User: The target is a nucleotidyltransferase domain-containing protein from an unclassified Pyrobaculum: MYVERGLRWREVLERWRLYVERLCRRARELLGEVRVVVFGSVARGDWSADSDIDVLVISPNAPEDPWERAKVAAALREAAGEAAALLELHIVRPEQYLGWYKRFIDAEVEVC

The starting design is a 90-residue minibinder: RLVVEIRAEGNTVYVGVRDAETGEVLDVLELRLAFAPFTRRSFDRTVDRIAEIFPRPGISKDELRRRIAEILRTPRSAEAIARALRELAQ

Predicted complex (target, then binder):
């Protein structure tokens, strides 16, 4: 069902950390050494019911092959349960995080 | 010069973009469509991203988006969705 009620998504977004913690556990199983960081409106605390949850998954073991990286992304999305559809996932290596993402992020919450 | 490769695995459809000349895979989108996409924004963004990379010179971009949206909205297996997208890409 594509039709959504704003109250339901607000409840999921209010509990966003619960779902991202599940994603963290799965990420450690798949990638070993990993950091998971939420940024954007959720990290700033100014989200609305239509917001995405912007998630960086940072690992030296992030796959270089885009097909393999997409499979990891799919598995992480599955682990997030009710929040899966709201995730904007970025699977990156530490140098990409430091060299690109960190400079443009105004707020972040490290979940694991 | 871009070739779209579409794979279905479990309840996920993967849409990959490859440079036909170099063989390099430039990006792969993972689409979890069988388990009820919960947000209209994510759905619309997915339709737009697929439409942007699809090589369909015989129809307008708006018509391409409409056809992709219809495929993704109709309840069916990941394999059936992948098949429909491949047929659309021809």
């Amino acid at each position: 069902m594509y039709v959504e009620r704003g109250l339901r998504w607000r409840e999921v977004l209010e509990r966003w950390r619960l779902y991202v913690e599940r994603l963290c556990r799965r990420a450690r199983e798949l990638l070993g050494e990993v950091r998971v960081v939420v940024f954007g409106s959720v990290a700033r605390g100014d989200w609305s019911a239509d917001s995405d949850i912007d998630v960086l998954v940072i690992s030296p073991n992030a796959p270089e092959d885009p097909w393999e990286r997409a499979k990891v992304a799919a598995a992480l999305r599955e682990a997030a349960g009710e929040a899966a559809a709201l995730l904007e996932l970025h699977i990156v290596r530490p140098e990409q995080y430091l060299g690109w993402y960190k400079r443009f992020i105004d707020a972040e919450v490290e979940v694991c | 010069r871009l070739v779209v490769e579409i794979r279905a695995e479990g309840n996920t459809v993967y849409v990959g973009v490859r440079d036909a000349e170099t063989g390099e895979v430039l990006d792969v989108l993972e689409l979890r469509l069988a388990f009820a996409p919960f947000t209209r924004r994510s759905f619309d963004r997915t339709v737009d991203r697929i439409a942007e990379i699809f090589p369909r010179p015989g129809i307008s971009k708006d018509e391409l988006r409409r056809r992709i949206a219809e495929i993704l909205r109709t309840p069916r297996s990941a394999e059936a969705i992948a098949r429909a997208l491949r047929e659309l890409a021809q």

Where does it sit?

Reply: The binder's strands lie against the target helix running through P66, W67, A70, A74, R77 and E78, which is largely nonpolar at one end and charged at the other. A binder loop and the first helix reach target Y2, W9 and D50 to D52. All structures and binding effects here are computed, and none has been tested experimentally. Each variant is made from the template, meaning the best design so far, and mutations always refer to the binder.

User: Binder E30, in strand 3, touches target A73 and A74 and forms a salt bridge with R77. What is the net effect of E30P?

Reply: A predicted loss in binding. Proline keeps only the contact with target A74. Losing the salt bridge probably matters, and proline also suits strands poorly.

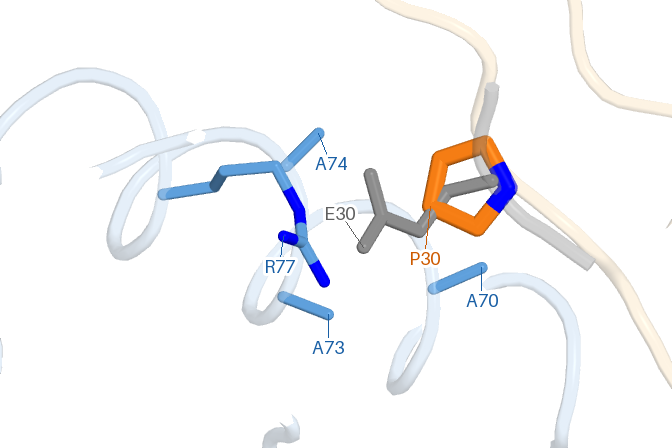
E30P near target A70, A73, A74 and R77, with the old side chain gray, the new one orange and target residues blue. Here and below, any dashes link polar atoms that lie close in one sampled model; a bond that most other predictions lack is treated as absent in the text.

User: Binder D27 in strand 3 and F35 in the loop make no steady target contact, while S42 in helix 1 grazes target A85. How does D27E/F35Y/S42A compare with the template?

Reply: It is predicted to bind more tightly and becomes the template. The new residues add no contacts, and binder R32 eases away from target E78. The contacts don't explain the gain, and no single mutation can be credited.

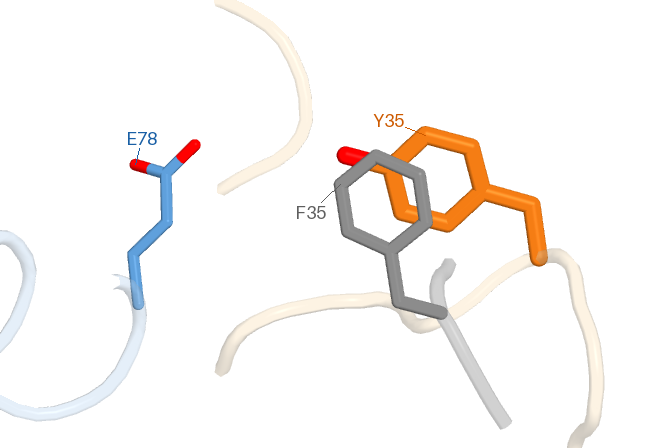
F35Y, shown with target E78.

User: Binder Y14, in strand 2, rests against target W67, A70, K71 and A74. Is binding better with Y14T?

Reply: No, it is predicted to be far worse, with no reliable placement of the binder. Threonine is probably too short to cover the helix face as the aromatic ring does.

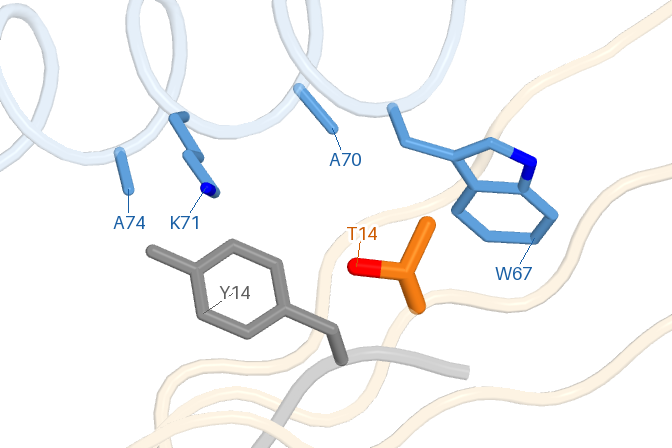
Y14T beside target W67, A70, K71 and A74.

User: Binder F38, in the loop, has no stable target contact in this template. What does F38A do to binding overall?

Reply: Essentially nothing is predicted to change, so the template keeps F38. Alanine only brushes target V3, W9 and A85. The ring seems to contribute little at this stage.

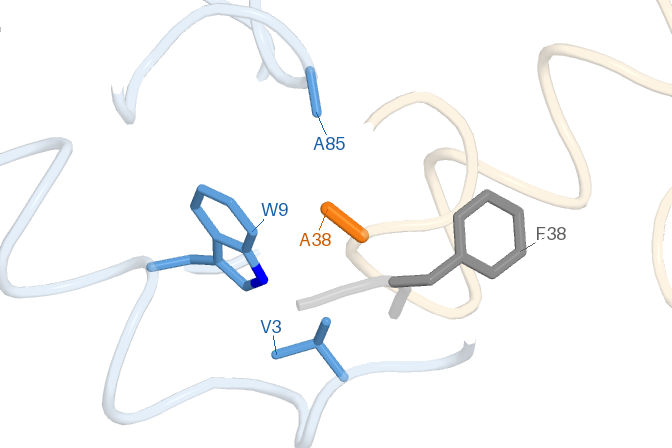
F38A near target V3, W9 and A85, with the old binder laid onto the new pose.

User: Binder V28 in strand 3 meets target P66, W67 and A70. Binder T39 in the loop touches target W9, and binder R40 in helix 1 touches target Y2. Describe how V28M/T39M/R40D binds.

Reply: Far more weakly than the template, by prediction, and without a dependable pose. Methionine may crowd the surface that valine fits, but the loop mutation or the charge reversal could equally be responsible.

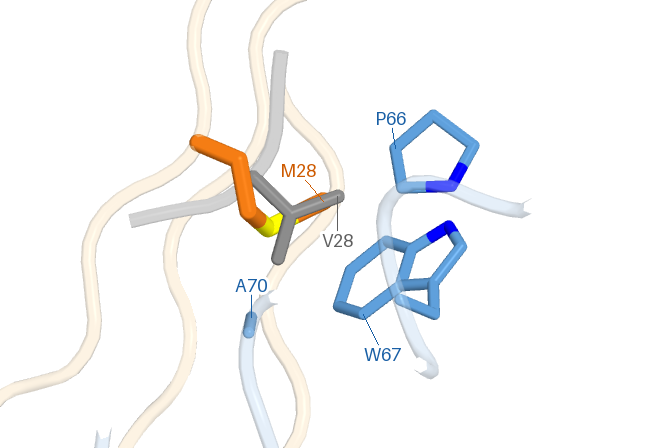
V28M beside target P66, W67 and A70.

User: Binder R7 in strand 1 lies on target W67, binder R32 in strand 3 grazes target E78, and binder R40 meets target Y2. Does R7M/R32K/R40E improve binding?

Reply: No, predicted binding is far worse, and the binder's position becomes uncertain. Replacing these arginines lowers its positive charge and may disrupt contacts with aromatic rings, though the effects cannot be separated.

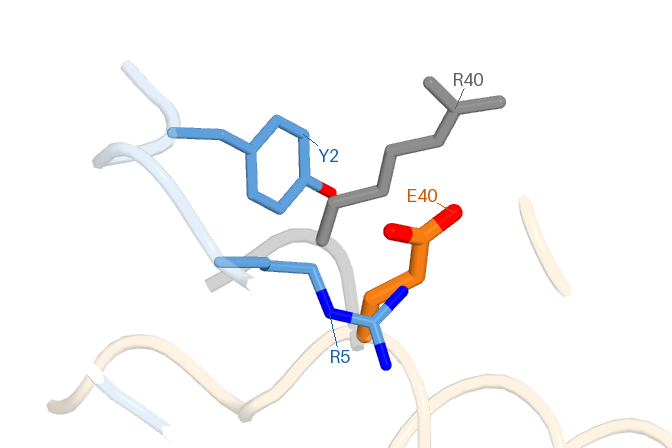
R40E near target Y2 and R5, with the variant laid onto the earlier design's pose.

User: Binder E5 in strand 1 contacts target W67, which binder G16 in strand 2 just reaches. Binder R41 in helix 1 touches target W9 and hydrogen-bonds to the backbone of target A49, D50 and S51. What is the net effect of E5R/G16A/R41M?

Reply: A large predicted loss, with no trustworthy pose. Methionine cannot make arginine's side-chain hydrogen bonds, which is a plausible cause, but the mutations beside target W67 may also contribute.

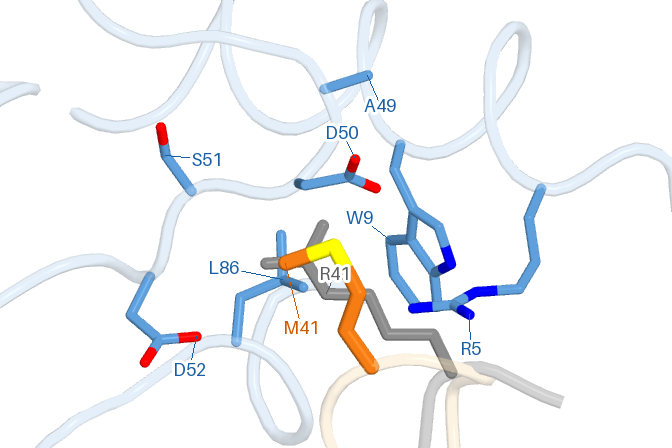
R41M near target W9, A49, D50, S51 and D52, with the variant laid onto the earlier design's pose.

User: With binder R40 resting on target Y2, how does R40K alone compare?

Reply: It is expected to bind about as well as the template, and R40 stays. Lysine makes no lasting contact, while binder R32 settles against target E78. The contact with target Y2 appears dispensable, at least when the positive charge remains.

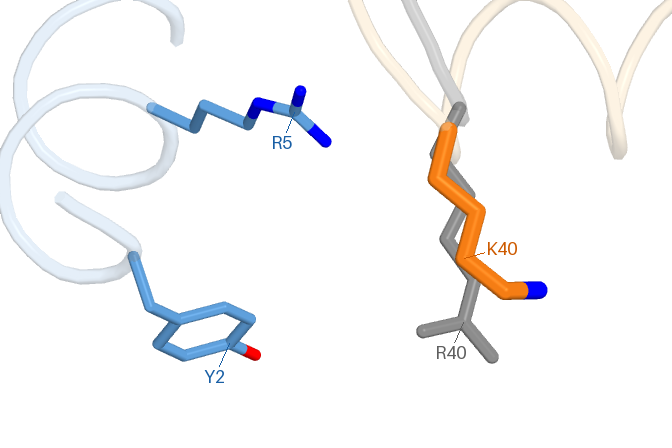
R40K beside target Y2 and R5.

User: Does Y14V, replacing the ring that covers target W67, A70, K71 and A74, give better binding?

Reply: No, far worse in the prediction, which finds no convincing pose. Nonpolar valine fares like polar threonine, suggesting that the position needs tyrosine's reach or flat surface.

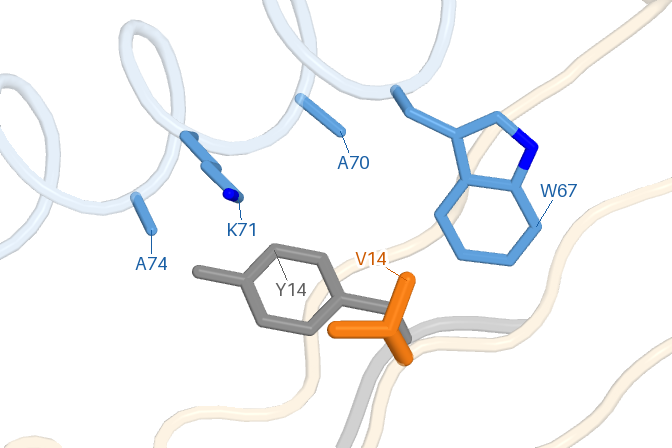
Y14V near target W67, A70, K71 and A74, with the variant laid onto the earlier design's pose.

User: Binder A34, in the loop, has no consistent target contact. What is the overall effect of A34R?

Reply: A predicted gain in binding, and this variant becomes the template. Arginine makes no steady contact either, so the contacts leave the improvement unexplained.

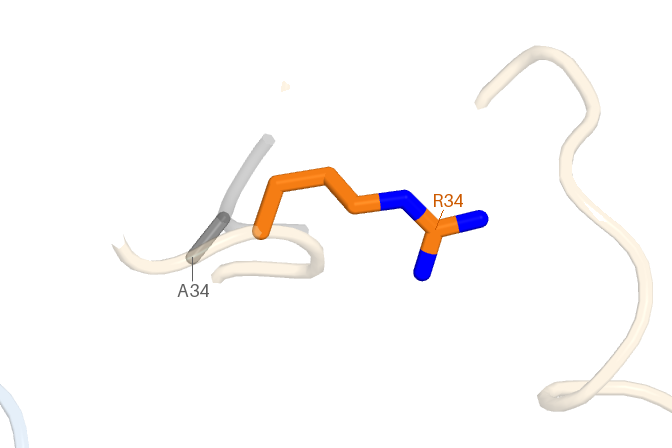
A34R, with no target residue close enough to be drawn.

User: Binder P37, in the same loop, lightly touches target R8. Describe how P37M binds relative to the template.

Reply: It is predicted to bind far more weakly. Yet methionine contacts target Y2, and binder R34 and R49 gain salt bridges to target E78 and E88, respectively. Those additions don't explain a loss; perhaps proline's rigidity holds the loop in a useful shape.

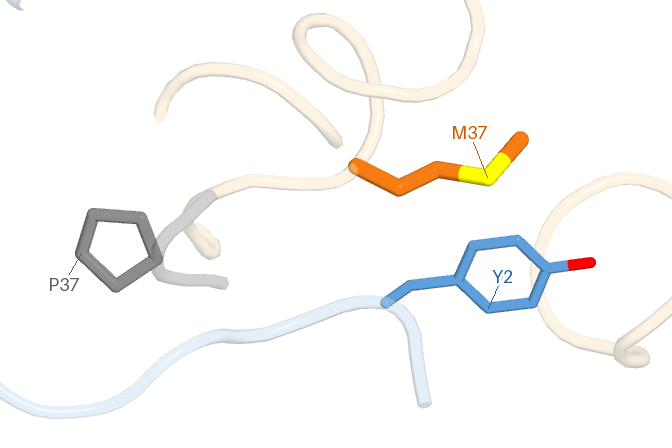
P37M near target Y2, with the old binder laid onto the new pose.

User: Binder R49, in helix 1, sits near another positive residue, target R77. Is binding better with R49M?

Reply: No, computed binding is far worse, and no reliable pose emerges. Removing an apparent repulsion does not account for that. The arginine might support the binder's own fold or its overall charge balance.

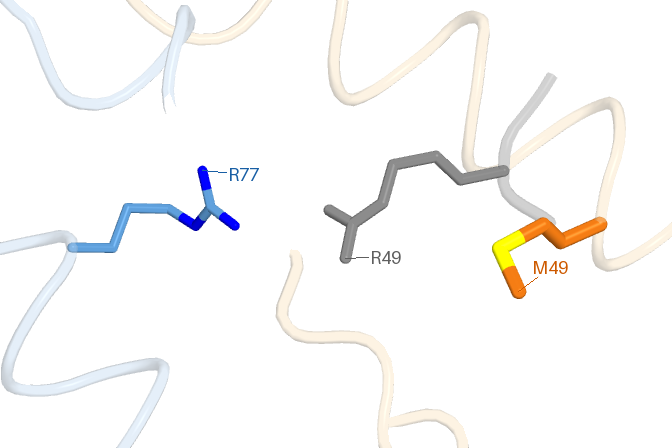
R49M near target R77, with the variant laid onto the earlier design's pose.

User: Binder E30 now touches target A70, A73 and A74 while pairing with target R77. What is the net effect of E30L?

Reply: A large predicted loss, leaving the pose uncertain. Leucine suits strands and nonpolar surfaces, so this result and E30P together point to the salt bridge as the likely requirement.

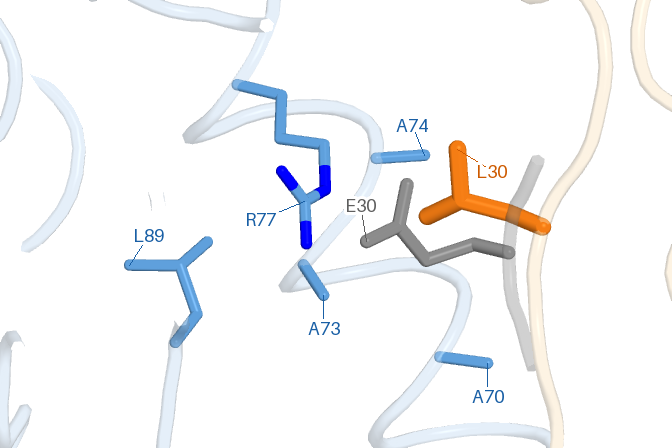
E30L among target A70, A73, A74, R77 and L89.

User: Binder R32 only skims target R77, E78 and A84. How does R32N compare?

Reply: It is predicted to bind more tightly and is carried forward. Asparagine rests on target R77 and hydrogen-bonds to target E78. Binder R34 gains a salt bridge to that glutamate, and binder Y35 shifts from target A85 to G81. Binder E9 loses its salt bridge to target K71, and binder E30 leaves target A70. A shorter, neutral side chain probably fits better beside target R77.

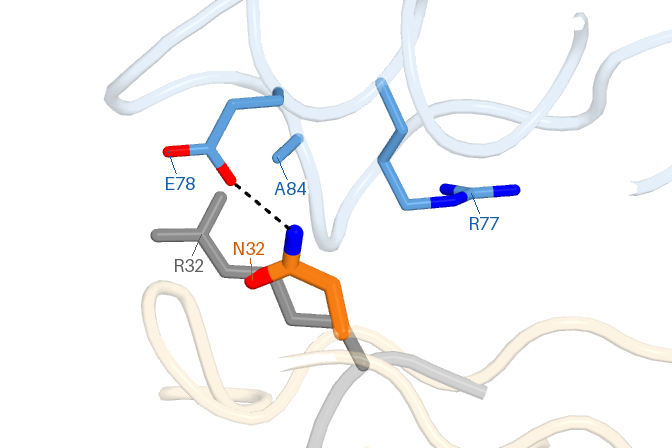
R32N beside target R77, E78 and A84.

User: In this template, binder E30 still meets target A73, A74 and R77. Does E30P improve binding here?

Reply: No, it is predicted to be far worse. Proline touches only target A70, and binder N32 loses its contacts with target R77 and E78. Damage extending beyond the salt bridge may explain why the penalty is larger than before.

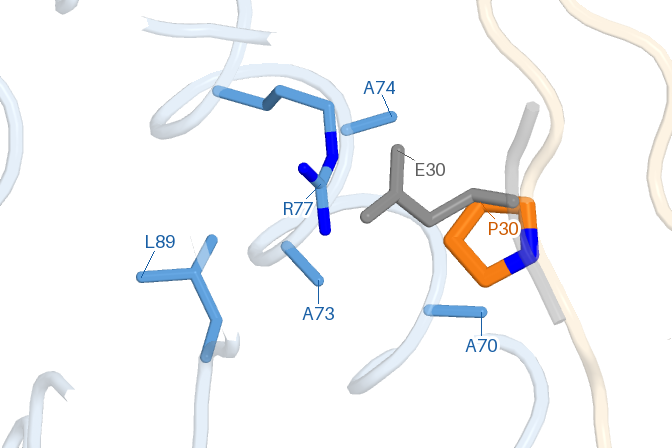
E30P among target A70, A73, A74, R77 and L89.

User: Binder L33, in the loop, has no stable target contact. What is the net effect of L33I?

Reply: A predicted gain, making this the template. Isoleucine has no steady contact itself, but binder N11 gains a hydrogen bond to target E78, binder T12 meets target A74, and binder F38 meets target V12. The branching close to the backbone may subtly reposition the loop and strands.

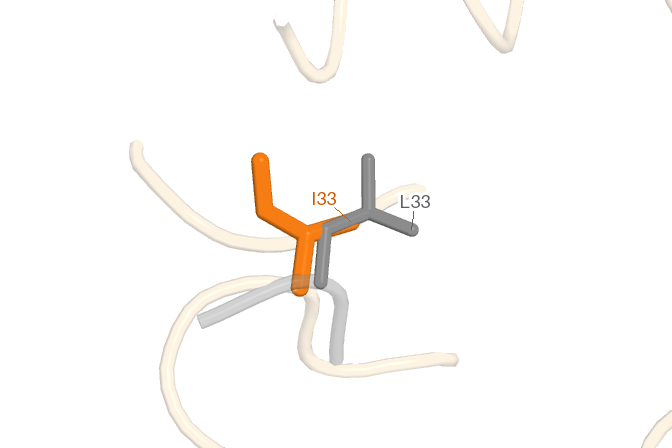
L33I, with no target residue near enough to be drawn.

User: Which design is best overall?

Reply: The one carrying D27E/R32N/L33I/A34R/F35Y/S42A, which is predicted to bind far better than the start: RLVVEIRAEGNTVYVGVRDAETGEVLEVLELNIRYAPFTRRAFDRTVDRIAEIFPRPGISKDELRRRIAEILRTPRSAEAIARALRELAQ

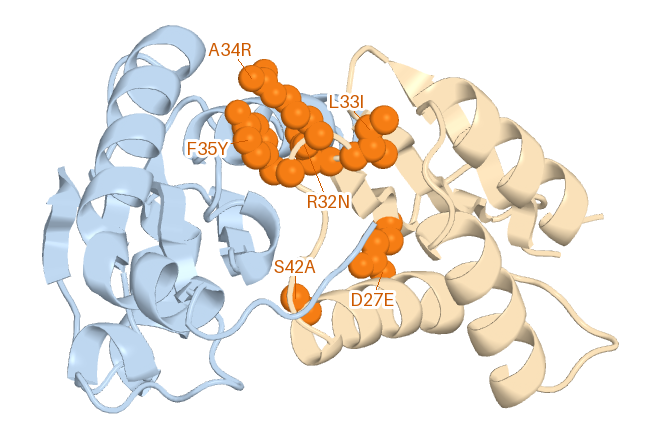
The final complex, with the target pale blue, the binder pale orange and side chains that differ from the start as orange spheres.

User: What does this target want from a binder?

Reply: The predictions favor a sheet covering the target helix from P66 to E78. Binder Y14 supplies a large aromatic side chain over target W67 to A74, with binder V25 and V28 adding compact nonpolar contacts. At the charged end, they favor glutamate at binder position 30 to pair with target R77, and a short, neutral polar residue at 32.

In the binder's loop, they favor I33, R34 and P37, although direct contacts explain these preferences poorly. Binder R34 ends up paired with target E78. Binder F38 ends up against target R8, W9, V12 and L86, though it is dispensable in an earlier template.

The predictions argue against shrinking binder Y14, putting proline or leucine at 30, or putting methionine at 37 or 49. Keeping binder R7, V28 and R41 is prudent, but that evidence comes only from combined mutations.